# Shaping a minibinder against an ArsR family regulator

The target was an ArsR family transcriptional regulator from Caballeronia, or possibly one domain of it: MAQYSQTAQFDVSFAALSDPVRRGVLEQLMRADASVTDLAERFHMTLTGMSKHIGVLERAELVTTEKVGRVRTCKLGSRRLEEESAWIENYRQMWAARFDALDSVIEELKRKEKRDGRKKRE

The starting design was a minibinder of 94 residues: SPVENMTDEEILDELARIVRRAQRIFRKYEAAVESGDSSGAPTEDDLQALEDGIALLAEMADVTDDPEIKEALENAAYLIDPLVMAILIRRLAQ

The two are predicted to dock like this:
């Protein structure tokens, strides 16, 4: 019962954050509120395209919009993602191990590439 | 595009650089979580560097024909992408 609600919320949050434009929008709004028009210009897209991104963020409650006259202003929403942050933080030790493993693979590939290049010259 | 002319040796050197930078940024994140002190946490510039790295990894994966190198590039992106989200999520939670 609570398990399904938290899982669905995490899915919505992570899906909303999976796009670099939407992450950039959130970074901008952490500094200052902005109109949808200003965001569209800043991210070099149509007003329609930006409005779709804002809609995804708004459904995730990461952004709210307010119409002041003819201007639609975007602000950070009420969700602070504390549960998502805590969840990710619990897995950070596994993450460190994966970086170490990847580094080892990269170093082996570099050694293999240098051996193959030396053979071509010979 | 400058990526399209990269040799596999150059791709591996750049991959190593991207992963090492991501590891340094991860250590900042880890230290901030463990201490509760966010003064040394990853910055906006760190986050941008991770995003730039992910984009470059994808471009290099399209260039190389070596399946092991392609897999390493994809694994790096897979590992770094959640780090970007973790850093942003923590900043929004503060």
């Amino acid at each position: 019962m609570a398990q399904y609600s938290q899982t669905a919320q995490f899915d919505v949050s992570f899906a909303a954050l999976s796009d670099p434009v939407r992450r950039g929008v959130l970074e901008q709004l952490m500094r200052a509120d902005a109109s949808v028009t200003d965001l569209a210009e800043r991210f070099h897209m149509t007003l329609t395209g930006m409005s779709k991104h804002i809609g995804v963020l708004e459904r995730a409650e990461l952004v709210t919009t307010e119409k002041v006259g003819r201007v639609r202003t975007c602000k950070l929403g009420s969700r602070r993602l504390e549960e998502e942050s805590a969840w990710i933080e619990n897995y950070r030790q596994m993450w460190a191990a994966r970086f170490d493993a990847l580094d080892s693979v990269i170093e082996e590939l570099k050694r293999k590439e240098k051996r193959d290049g030396r053979k071509k010259r010979e | 595009s400058p990526v399209e002319n990269m040799t596999d040796e150059e791709i591996l050197d750049e991959l190593a650089r991207i992963v090492r930078r991501a590891q340094r940024i991860f250590r900042k994140y880890e230290a901030a979580v463990e201490s509760g002190d966010s003064s040394g946490a990853p910055t906006e510039d760190d986050l941008q560097a991770l995003e730039d790295g992910i984009a470059l990894l994808a471009e290099m994966a399209d260039v190389t024909d070596d399946p092991e190198i392609k897999e390493a590039l994809e694994n790096a992106a897979y590992l770094i992408d959640p780090l970007v989200m973790a850093i942003l999520i923590r900043r929004l939670a503060q």

The site was mostly helical. The binder's first helix lay along the target from Glu89 to Glu113, crossing the hydrophobic Trp95, Phe99 and Ile106. Its second helix faced the target's charged Arg23, Glu27 and Arg31. Its third reached across target Phe14 and Leu17 to a loop at Arg80 and Leu81. All structures and binding changes described here were computational predictions, not experimental observations.

## Along the first helix

The first variant made the change Gln23Met, at a binder glutamine that rested against target Phe99. Predicted affinity was about the same, so the starting design remained the running best. Methionine kept that contact and reached target Asp103, while binder Arg20 formed salt bridges with target Asp103 and Glu107. The extra contacts brought no evident benefit.

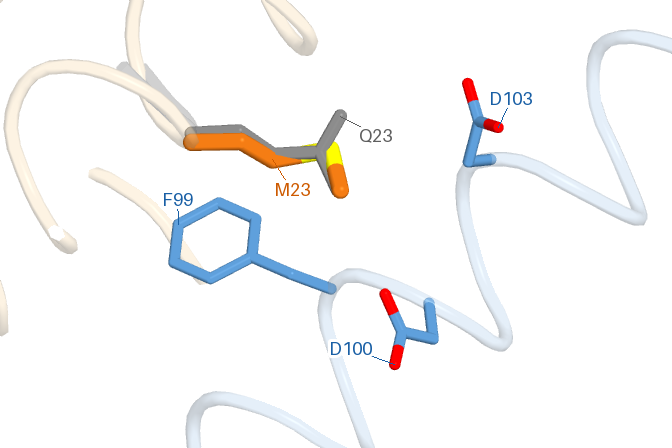
Gln23Met beside target Phe99, Asp100 and Asp103, with the old side chain in gray, the new one in orange and target residues in blue. Dashes in these pictures mark polar contacts in a single prediction; the text goes by what most predictions agree on, which may be fewer bonds.

Glu9Gln removed the charge from a binder residue that only grazed target Glu113 and Lys114. The variant ranked level with the running best and was set aside. Glutamine settled closer to both, suggesting that neither charge nor snug packing mattered much at this edge.

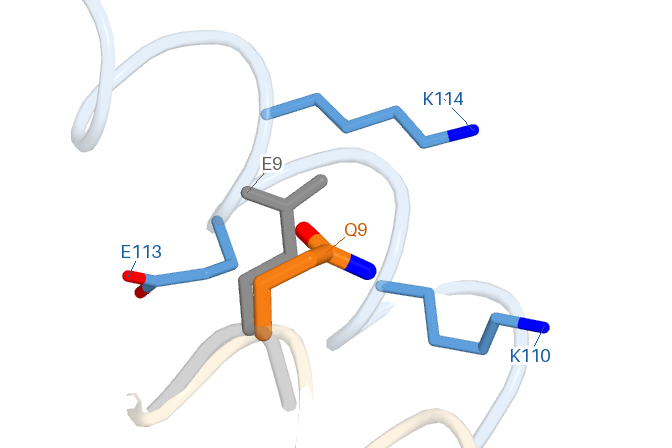
Glu9Gln with target Lys110, Glu113 and Lys114.

Leu15Asn put a polar side chain where a binder leucine had leaned on target Ile106. Predicted binding was essentially unchanged, and leucine stayed. Asparagine still touched Ile106, so this contact apparently did not require a hydrophobic partner.

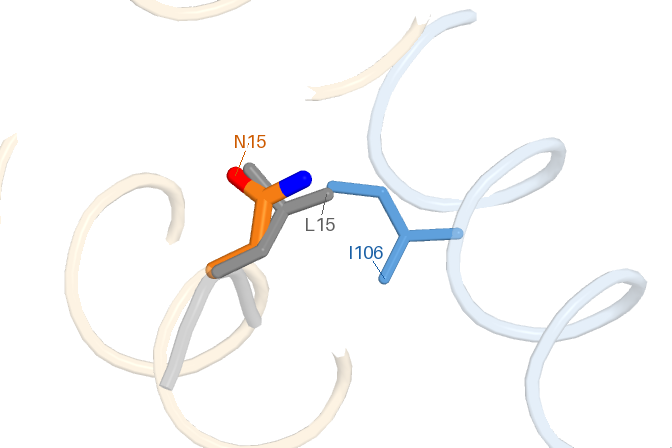
Leu15Asn next to target Ile106.

The next variant paired Glu9Tyr, at the edge near target Glu113 and Lys114, with Arg90Tyr in the third helix, where arginine had a salt bridge to target Glu89. It ranked about the same, and neither change was kept. Binder Tyr9 lay against target Lys110 and Glu113, while Tyr90 only skimmed target Ser85 and Glu89. A gain may have offset a loss, or both changes may have been neutral.

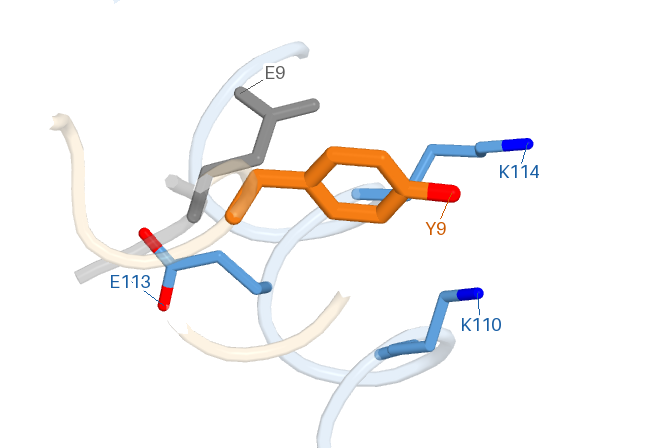
Glu9Tyr with target Lys110, Glu113 and Lys114.

## The far end of the third helix

Leu88Lys placed a positive charge where a binder leucine had nestled against target Arg23 and Glu27. The change was predicted to diminish binding and was dropped. Lysine sat close to Arg23, and binder Glu44 and Leu47 lost their respective contacts with target Arg31 and Glu27. Repulsion between the positive side chains was a likely cause.

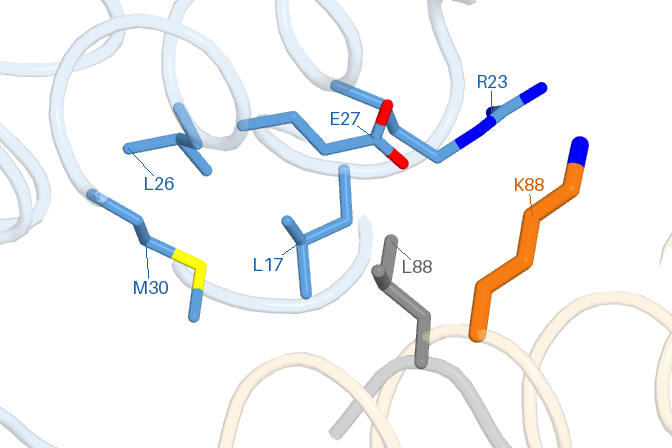
Leu88Lys among target Leu17, Arg23, Leu26, Glu27 and Met30.

Met85Ile and Ile89Thr came together. The binder's methionine had touched target Leu17, and its isoleucine had covered target Phe14, Leu17, Leu81, Glu84 and Ser85. Predicted affinity was higher, and this variant became the running best. Binder Ile85 now met both Phe14 and Leu17, while the smaller Thr89 kept to Leu81 and Ser85. Perhaps a branched hydrophobic residue fitted the nonpolar patch better, or threonine suited the polar serine nearby, but neither change was tested alone.

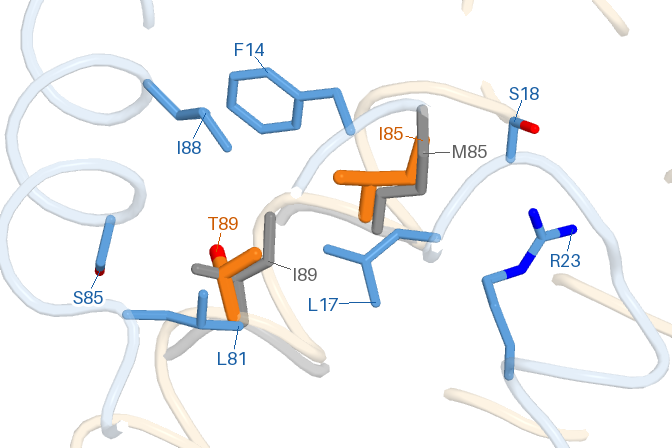
Met85Ile and Ile89Thr with target Phe14, Leu17, Leu81, Ser85 and their neighbors.

Val33Tyr and Ala93Lys enlarged two small binder residues. Valine, in the first helix, had sat against target Glu89 and Arg92. Alanine had touched target Glu82 and shared a backbone hydrogen bond with target Arg80. The pair ranked worse and was discarded. Tyrosine found no lasting contact, lysine lost the backbone bond, and binder Leu92 left target Leu81. Either replacement may have been too bulky.

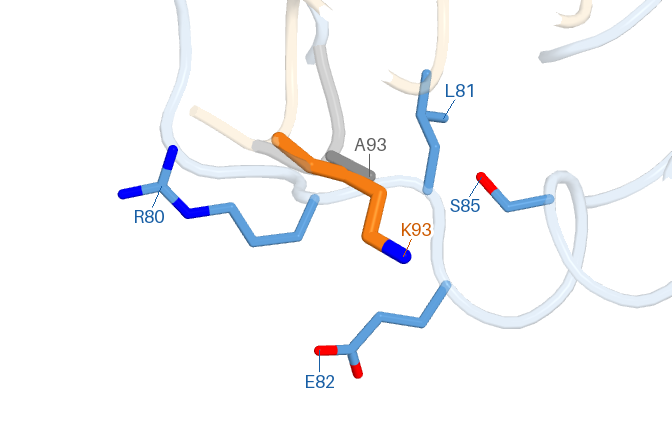
Ala93Lys beside target Arg80, Leu81, Glu82 and Ser85.

## Around the target's arginines

Glu51Leu replaced a glutamate in the binder's second helix that formed a salt bridge with target Arg23. Predicted affinity was lower, so glutamate stayed. Leucine rested on target Glu27 instead, and nearby contacts rearranged. Losing the charge pair probably cost more than a new bridge from binder Asp45 to target Arg31 could repay.

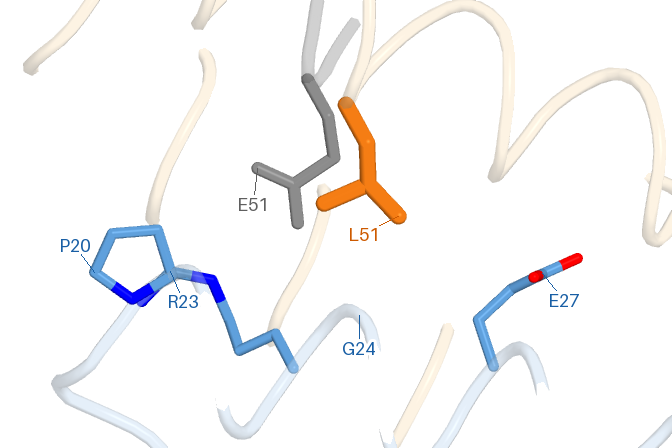
Glu51Leu with target Pro20, Arg23, Gly24 and Glu27.

Glu34Pro changed a residue in the binder's first helix that made a salt bridge with target Arg92. It ranked worse than the running best. Proline had no stable contact with the target, and binder Val33 also lost Arg92, although binder Glu30 moved against it. The missing bridge could explain this, as could proline's tendency to disturb a helix.

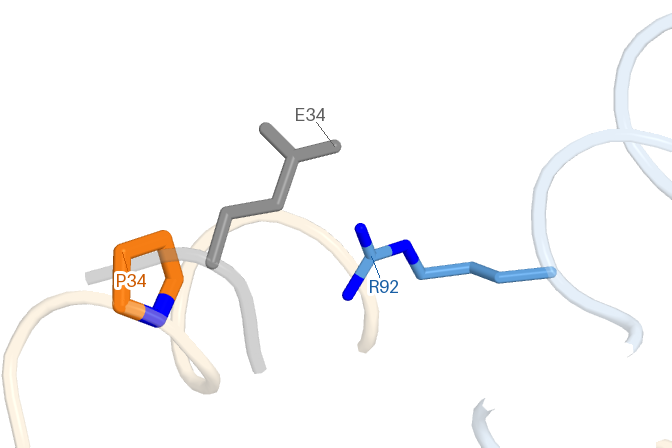
Glu34Pro near target Arg92.

Ala93Met, made alone, returned to the binder alanine beside target Arg80 and Glu82. It was predicted to diminish binding and was not retained. Methionine still touched Glu82, but the backbone hydrogen bond to Arg80 was gone. Both larger residues tried here lost that bond, suggesting that a small side chain let the backbones approach each other.

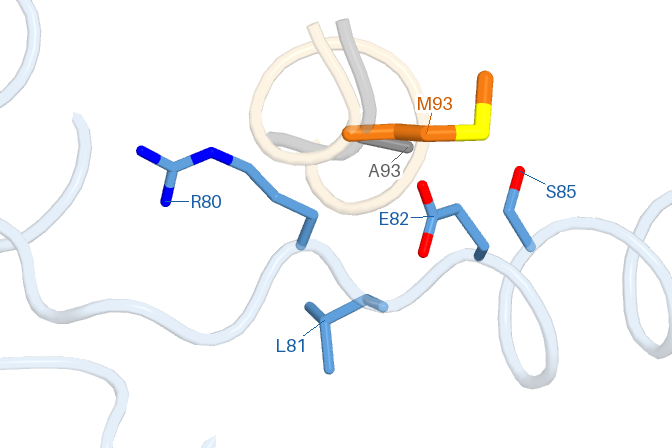
Ala93Met beside target Arg80, Leu81, Glu82 and Ser85.

Val84Asp introduced an acid where a binder valine lay against target Arg23. The variant ranked worse, and valine stayed. Aspartate did form a salt bridge with Arg23, but it also sat near the negative target Glu27, and binder Glu51 lost its own bridge to Arg23. The change seemingly traded one charge pair for another while adding repulsion.

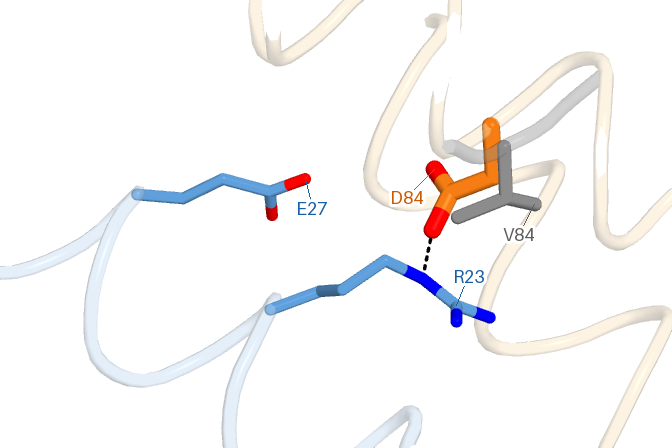
Val84Asp with target Arg23 and Glu27.

Glu30Trp put a large aromatic ring on a binder position that had only brushed target Arg92. Predicted affinity was far lower, and the change was rejected. Tryptophan pressed against Arg92, but the binder shifted on the target, and its Val33 lost hold of target Glu89 and Arg92. The ring probably crowded out existing packing.

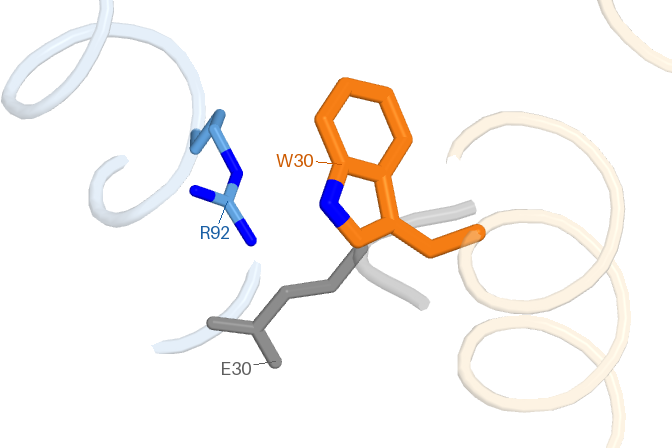
Glu30Trp next to target Arg92.

## Acidic residues at the rim

Glu44Ser shortened and neutralized a binder side chain lying close to target Glu27. This was predicted to boost binding, and the change joined the running best. Serine made only light contact with target Glu27 and Arg31, and binder Gln94 gained a backbone hydrogen bond to target Arg80. Relief of repulsion between the glutamates was the simplest explanation.

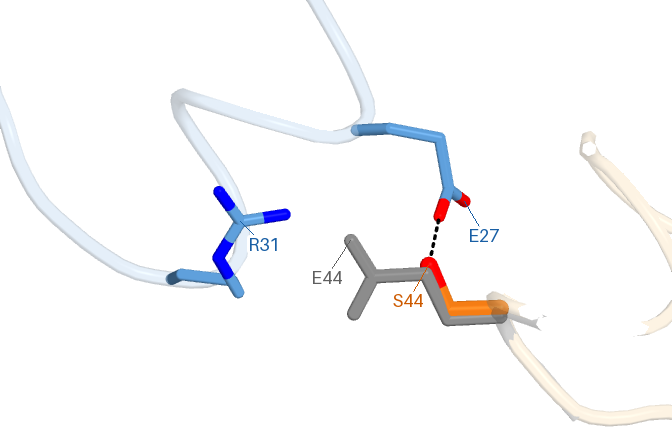
Glu44Ser with target Glu27 and Arg31.

Asp8Asn neutralized a binder aspartate that touched the similarly charged target Glu113. Predicted affinity hardly moved, and the change was left out. Asparagine kept the contact without the repulsion, while the distant bond from binder Gln94 to target Arg80 disappeared. This pair of like charges may have cost little to begin with.

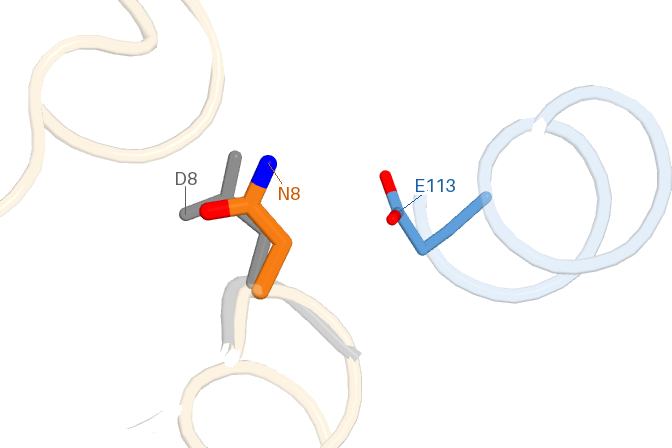
Asp8Asn beside target Glu113.

## Around target Ile88, Arg92 and Trp95

Glu30Trp was tried again, now on the running best carrying Ser44, where the binder's glutamate still scarcely reached target Arg92. It ranked far worse and was dropped. Tryptophan contacted target Glu89 and Arg92, but binder Phe26 and Val33 both lost Arg92, and binder Leu83 lost target Phe99. In both attempts, the ring seemed to gain contact at its neighbors' expense.

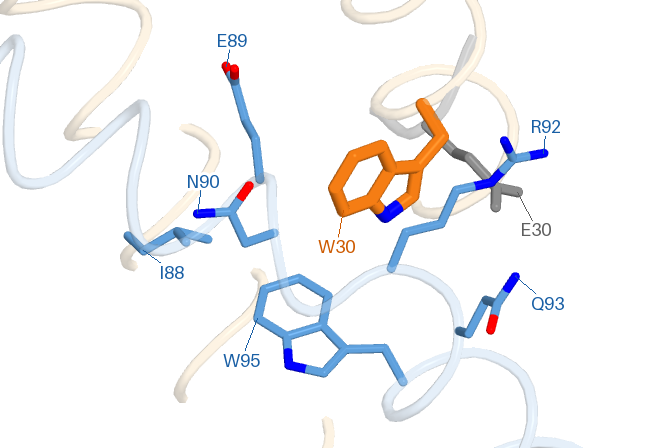
Glu30Trp among target Ile88, Glu89, Asn90, Arg92, Gln93 and Trp95.

Pro82Trp replaced a proline in the binder's third helix that rested on target Trp95. The variant ranked better and became the running best. Tryptophan spanned target Trp95 and Phe14, and binder Ile85 regained contact with target Leu17, though binder Leu83 lost target Phe99. The ring plausibly filled space between the aromatic residues, and removing proline may also have steadied the helix.

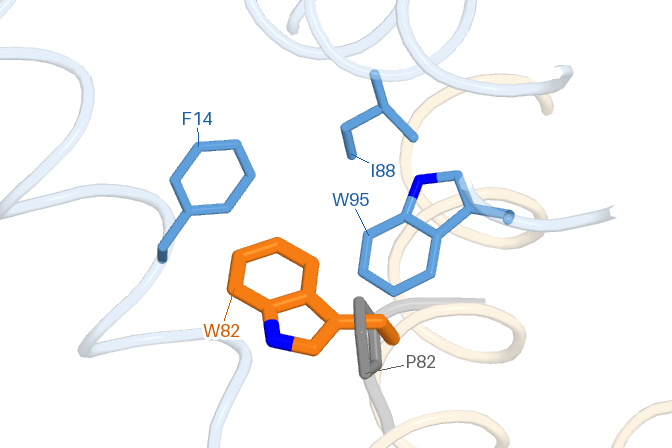
Pro82Trp with target Phe14, Ile88 and Trp95.

Tyr29Trp enlarged a binder residue in faint contact with target Ile88 and Glu89. Predicted binding was about the same, so tyrosine stayed. Tryptophan lay against both and reached target Arg92, while binder Leu92 lost target Leu76. The contacts alone did not explain why the added packing failed to help.

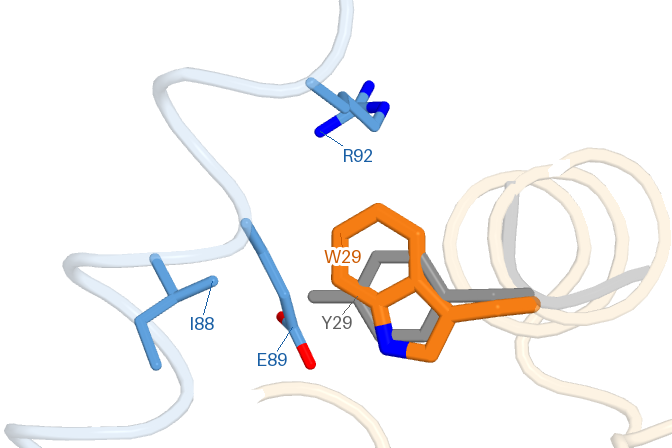
Tyr29Trp with target Ile88, Glu89 and Arg92.

## The whole interface

The overall best design carried Glu44Ser, Pro82Trp, Met85Ile and Ile89Thr. It ranked far better than the start, with a confidently predicted interface in which binder Ser44 formed a hydrogen bond to target Glu27.

Its sequence was: SPVENMTDEEILDELARIVRRAQRIFRKYEAAVESGDSSGAPTSDDLQALEDGIALLAEMADVTDDPEIKEALENAAYLIDWLVIAILTRRLAQ

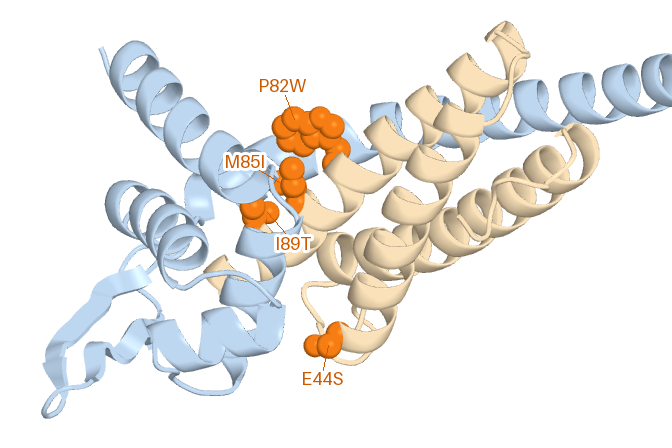
The final complex, with the target in pale blue, the binder in pale orange and side chains that differ from the start as orange spheres.

The predictions favored a hydrophobic center, with a large aromatic at binder position 82 against target Phe14 and Trp95, and isoleucine at 85 paired with threonine at 89. Binder Leu12, Val19, Phe26 and Leu79 covered the target's stretch from Trp95 to Leu109, and binder Leu92 met target Met30, Leu76 and Leu81, although these positions were never varied. Binder positions 8, 9, 15, 23 and 29 tolerated the changes tried without benefiting.

Around that center, the predictions favored matched charges and modest size: glutamates at binder positions 51 and 34 for target Arg23 and Arg92, a small neutral polar residue at 44 opposite target Glu27, nonpolar residues at 84 and 88, and alanine at 93 beside the target's loop. They disfavored new charges at binder positions 84 and 88, where target Arg23 and Glu27 could repel either sign, along with proline at 34, long side chains at 93 and, most strongly, tryptophan at 30.